# Minibinder contacts on the strand face of a UBC core domain

A cysteine lies among the strands of this site, with histidines and a valine nearby and a cluster of arginines and aspartates to one side. The target is a UBC core domain-containing protein from sordariomyceta.

Target sequence: MTKHLQRRLLRDITELQQEPYPSVSLHTRDDDLRRACLVLRPEGWMPMHTTVIFVDRYPLVAPQIMMNTVVNHPNVIGSYICASVLNTFEGYTPSYTLKGIAIQMLSFFNS

Starting minibinder sequence: NYRKYTEEELRRKVEAYYKRRGITKKKIRIWAFEDGSLDLDVEVPGQKPKPFYQLIREIEEEEAQ

All structures and outcomes here are computed from models of the binding interface rather than measured. In the starting model, binder W31, F33 and D39 cover target C37, while binder R29, D41 and E43 face the charged cluster. Each trial mutates the working design, the best binder so far, and mutated positions always belong to the binder.

## The central strands and flanking loops

Trial 1 combines F to M at position 33 with D to Y at position 41. Binder F33 rests against target H27, C37, V39 and H49, while binder D41 pairs with target R35 and touches T51. Computed against the working design, the pair is strongly negative for binding. No reliable bound arrangement emerges. Lost aromatic packing, a lost salt bridge or both could be responsible.

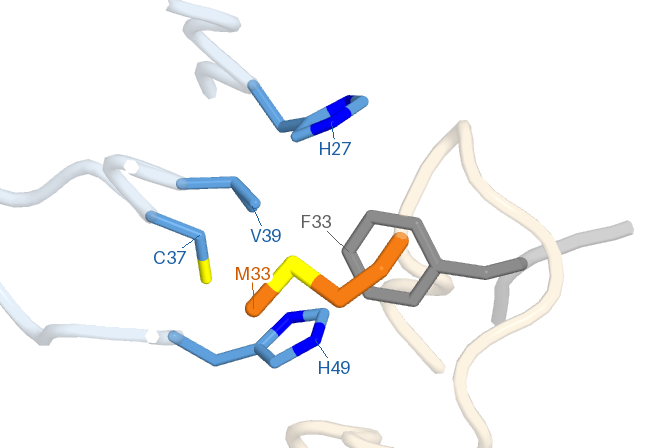
F to M at position 33, with the old side chain in gray, the new one in orange and target H27, C37, V39 and H49 in blue. These views use one predicted model apiece and draw its polar contacts as dashes; the discussion ignores those that don't recur across predictions.

Trial 2 combines N to L at position 1 with S to Q at position 37. Binder N1 hydrogen-bonds to target T69 and the P47 backbone, whereas binder S37 only grazes target H49. Predicted affinity decreases sharply relative to the working design, and the binder's placement becomes uncertain. Leucine cannot form side-chain hydrogen bonds, a plausible cause, although the glutamine may also contribute.

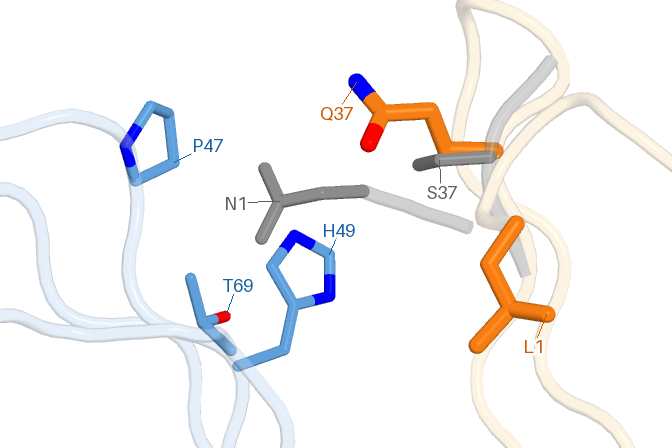
N to L at position 1 and S to Q at position 37, overlaid on the earlier pose beside target P47, H49 and T69.

Trial 3 changes K to E at position 48, a loop residue without lasting target contact. In silico, affinity improves over the working design, and the mutation is carried forward. The glutamate also stays clear of the target, though binder N1 now touches target H49. The contacts do not readily explain the gain.

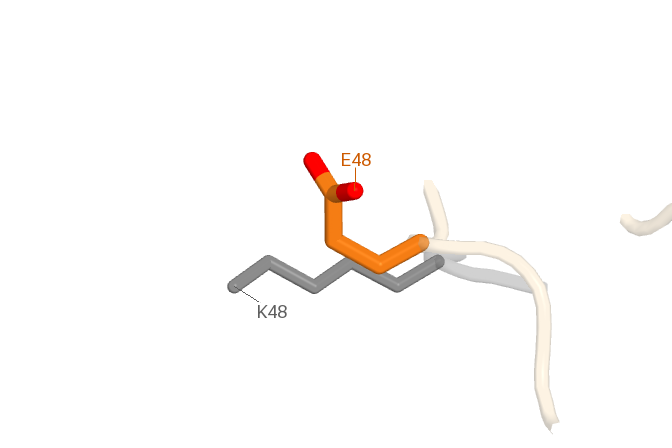
K to E at position 48, with no target residue close enough to draw.

## The charged cluster and the neighboring strand surface

Trial 4 combines I to T at position 30 with D to S at position 41. Binder I30 has only a glancing contact with target R29, while binder D41 engages target R35 and T51. The computed effect is strongly negative for binding, with no dependable pose. Like trial 1, this variant removes the carboxylate at position 41, which suggests that it matters, but neither trial isolates it.

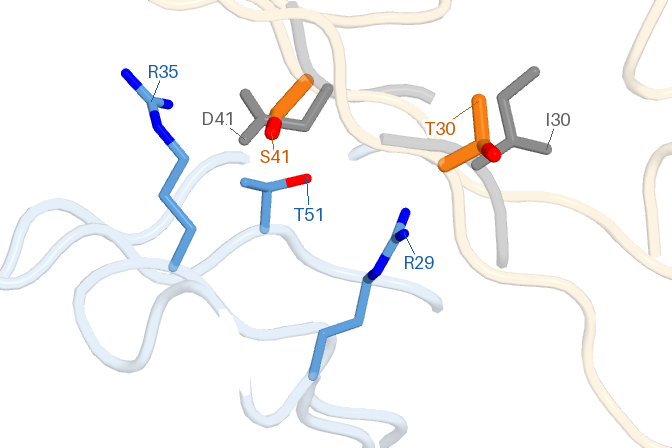
I to T at position 30 and D to S at position 41, with target R29, R35 and T51.

Trial 5 changes R to T at position 29, on the first strand. The binder's arginine pairs with target D32, but also lies against target R29 and near R35, both positive. Predicted affinity is maintained, and the working design stands. Threonine still touches target R29, which gains a salt bridge to binder E43 but now has binder K27 alongside. Binder W31, F33 and D39 each give up some contact, so gains and losses may cancel.

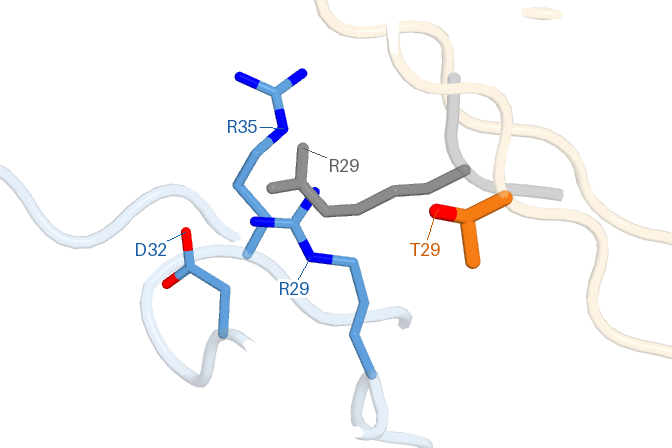
R to T at position 29, with target R29, D32 and R35.

Trial 6 changes D to N at position 39, on the second strand. The aspartate lies over target C37 and H49 and hydrogen-bonds to H49 and N68. In silico, affinity improves over the working design, and the mutation is kept. Asparagine preserves the packing and the bond to target N68, now leans on that residue too, and trades the H49 bond for one to the target T50 backbone. Its amide can donate hydrogen bonds, unlike a carboxylate, which probably explains the better fit.

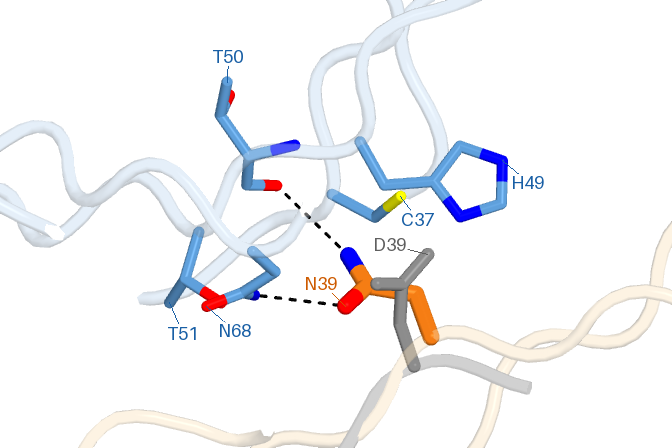
D to N at position 39, with target C37, H49, T50, T51 and N68.

Trial 7 combines E to A at position 7 with R to T at position 29. Binder E7, on the first helix, has no persistent target contact, and the binder's arginine still pairs with target D32 beside R29 and R35. Computed against the working design, the pair is positive for binding, and both mutations are kept. Target R29 now touches binder T29 and K27 and forms salt bridges with binder D41 and E43, losing a hydrogen bond to the binder I30 backbone. Relief of positive crowding may help. However, threonine alone is neutral in trial 5, before binder N39 is present, so neither mutation can take the credit.

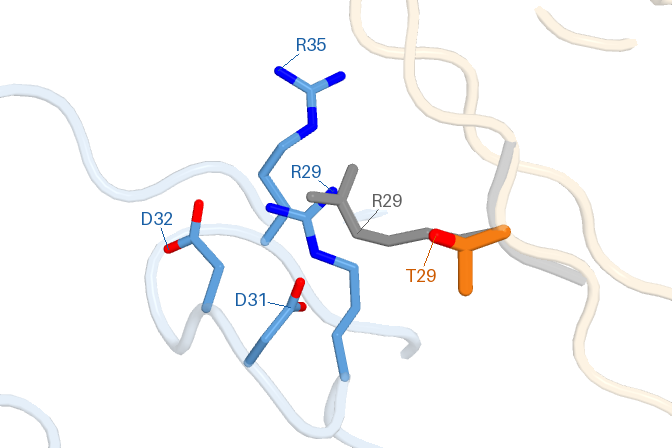
R to T at position 29, with target R29, D31, D32 and R35.

Trial 8 changes K to H at position 27. The lysine pairs with target D31 while lying against the like-charged target R29. Modelled affinity is maintained, and the mutation is not adopted. Histidine still touches target R29, but the bridge to D31 disappears, as does that between binder D41 and target R29. Reduced repulsion may offset the lost attraction.

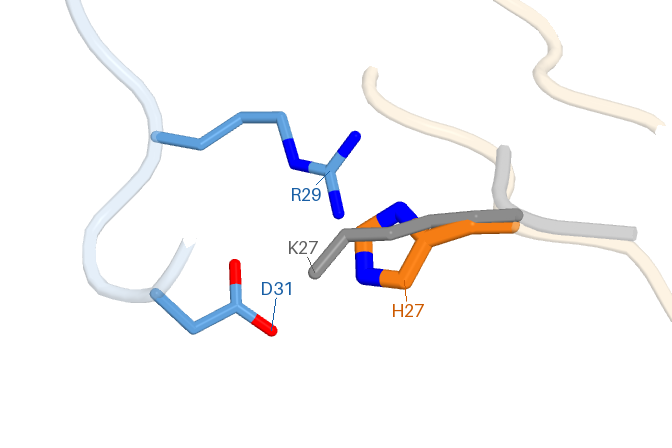
K to H at position 27, with target R29 and D31.

## The binder's loops and acidic strand

Trial 9 changes P to I at position 49, where a loop proline rests on target I53 and M66. In silico, affinity declines relative to the working design, so proline stays. Isoleucine touches the same residues, but binder D41 leaves target T51, and binder Y53 shifts from target N68 and V70 to G78 and S79. Proline's rigid ring may help position the neighboring segments.

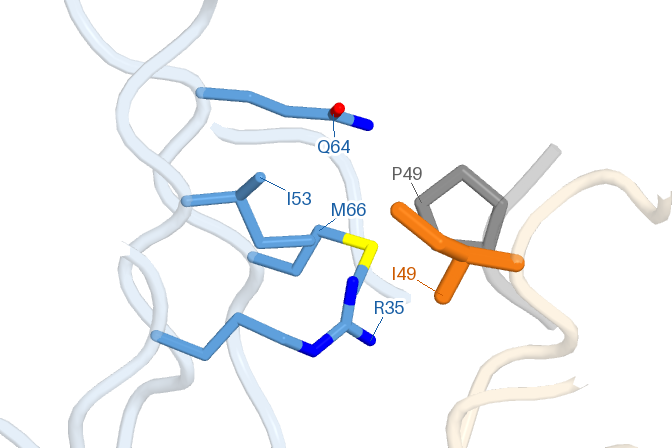
P to I at position 49, with target R35, I53, Q64 and M66.

Trial 10 changes E to D at position 43. The glutamate forms salt bridges with target R29 and R34, lies against R35 and sits near the like-charged D32. The computed effect is flat for binding, and glutamate is retained. The shorter aspartate pairs with target R35 instead and remains near D32. The cluster appears to offer an acid alternative partners of similar value.

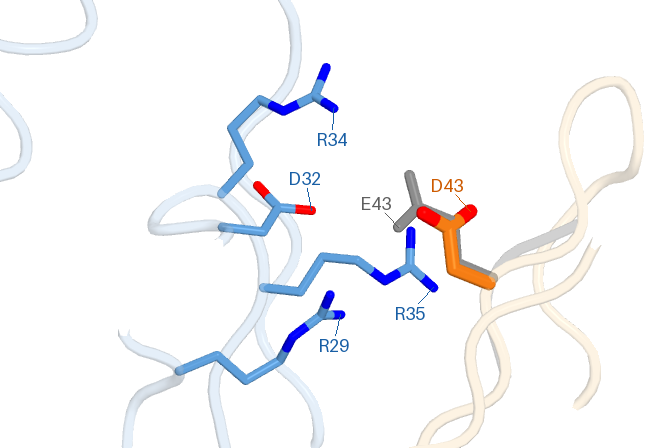
E to D at position 43, with target R29, D32, R34 and R35.

Trial 11 changes N to A at position 1. The asparagine touches target H49 and hydrogen-bonds to T69 and the P47 backbone. Predicted affinity decreases relative to the working design. Alanine is left with a bond from its own backbone to target T69. Consistent with trial 2, the amide side chain seems to help secure the binder's N terminus, and it stays.

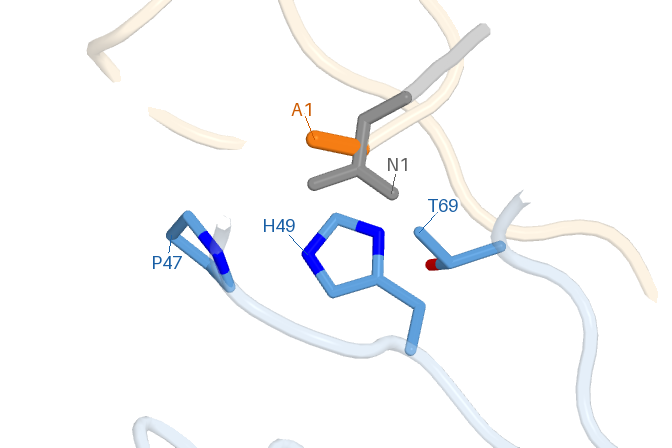
N to A at position 1, with target P47, H49 and T69.

Trial 12 changes D to R at position 41. The aspartate bridges target R29 and R35 and touches T51. In silico, affinity falls far below that of the working design, and no credible complex forms. A long, positive side chain probably repels the arginines that aspartate attracts. This single mutation supports the importance of binder D41 suggested by trials 1 and 4.

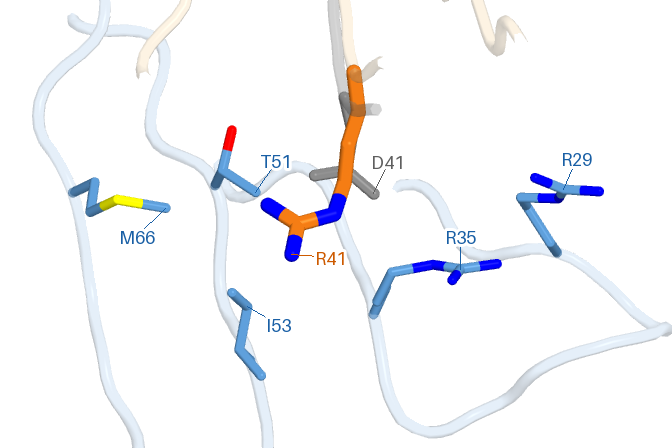
D to R at position 41, with target R29, R35, T51, I53 and M66.

Trial 13 changes E to D at position 48, where glutamate has no regular target partner. Computed against the working design, the mutation is flat for binding and is set aside. Aspartate keeps the charge and likewise finds no partner. Binder Y53 moves from target N68 and V70 to G78 and S79, suggesting that the similar shift does not by itself explain trial 9.

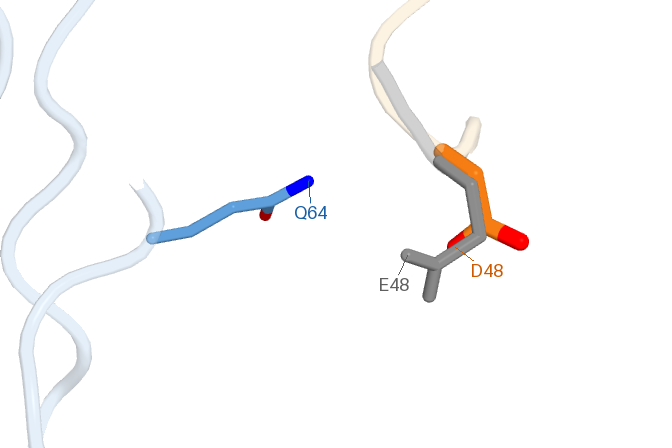
E to D at position 48, with target Q64.

## The second helix and the central strands

Trial 14 changes Y to Q at position 53, on the second helix, where tyrosine lies against target N68 and V70. Predicted affinity increases, and the mutation joins the working design. Glutamine preserves those contacts and adds hydrogen bonds to the backbone of target M67, T69 and G78. Its flexible amide, both donor and acceptor, likely suits these exposed backbone groups better than a bulky ring.

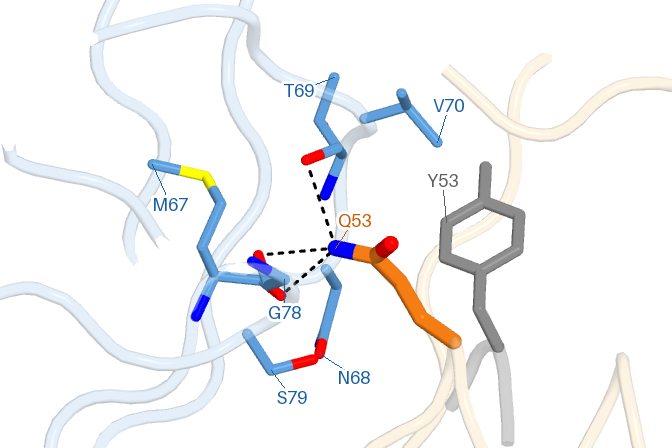
Y to Q at position 53, with target M67, N68, T69, V70, G78 and S79.

Trial 15 combines N to P at position 39 with E to D at position 43. Binder N39 covers target C37, H49 and N68 and bonds to N68 and the T50 backbone. Binder E43 pairs with target R29 and touches R35. In silico, affinity declines steeply, and the binder cannot be placed with confidence. Aspartate is tolerated in trial 10, so proline is the likelier cause: it removes the side-chain amide and tends to disrupt strands.

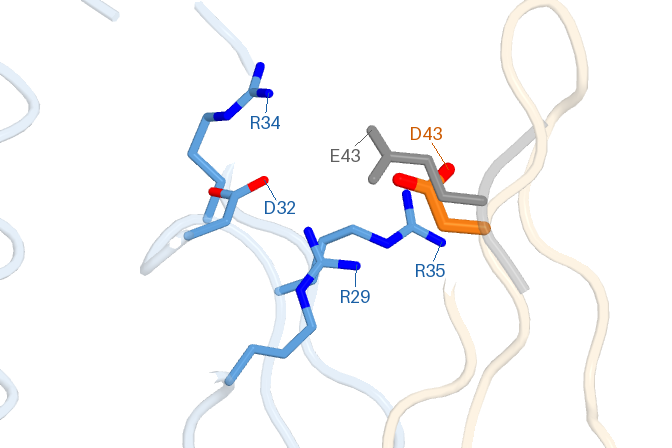
E to D at position 43, with the variant overlaid on the earlier pose beside target R29, D32, R34 and R35.

Trial 16 changes F to Y at position 33, adding a hydroxyl to the ring that contacts target H27, C37, V39 and H49. The computed effect is strongly negative for binding, so phenylalanine remains. Tyrosine keeps the histidine contacts but loses target C37 and V39. This largely nonpolar spot probably lacks either room or a partner for the hydroxyl.

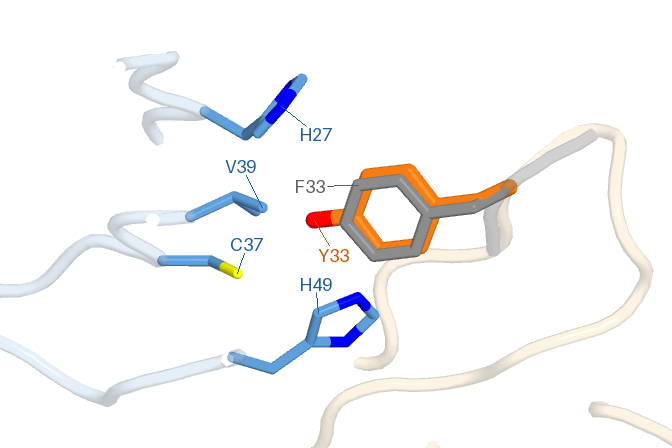
F to Y at position 33, with target H27, C37, V39 and H49.

Trial 17 changes E to D at position 43 alone, now with binder Q53 present. The glutamate pairs with target R29 and lies against R35, near D32. Predicted affinity is maintained, and the working design is unchanged. Aspartate again pairs with target R35, while binder W31 and D41 lose their hold on target R29. The new salt bridge may compensate.

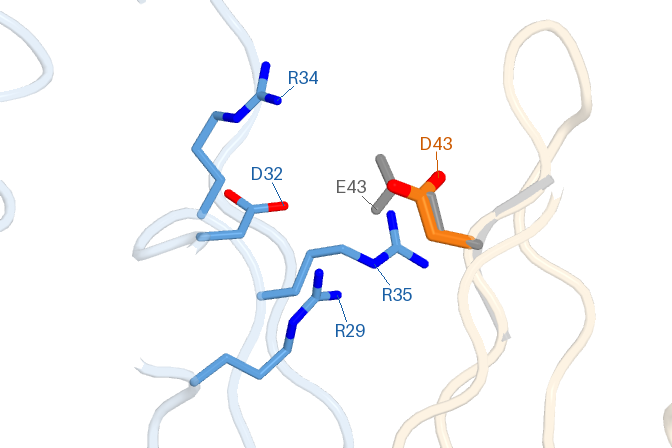
E to D at position 43, beside target R29, D32, R34 and R35.

## The whole interface

The best design is the one from trial 14, with a confidently modelled interface and predicted binding far better than at the start. It carries E to A at position 7, R to T at position 29, D to N at position 39, K to E at position 48 and Y to Q at position 53.

Final sequence: NYRKYTAEELRRKVEAYYKRRGITKKKITIWAFEDGSLNLDVEVPGQEPKPFQQLIREIEEEEAQ

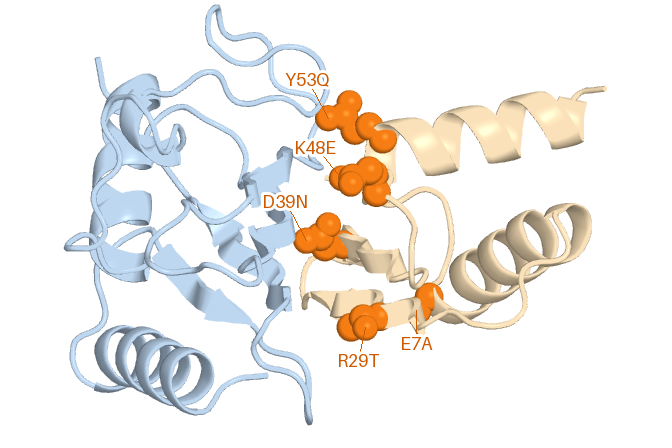
The final complex, with the target in pale blue, the binder in pale orange and side chains that differ from the start as orange spheres.

The predictions favor aromatic cover over target C37, supplied by binder F33 and W31, although the latter is never varied. Facing the target's arginines, they favor aspartate at binder position 41 and either acid at 43, and they accept a small, neutral threonine at 29. Amides are preferred where the target's backbone is within reach: asparagine at binder positions 1 and 39, and glutamine at 53. In the binder's loop, proline is favored over isoleucine at 49, and an acid over lysine at 48 despite no steady contact.

The predictions argue against a positive charge at binder position 41, a ring hydroxyl at 33, loss of the amide at 1 and, less directly, proline within the strand at 39.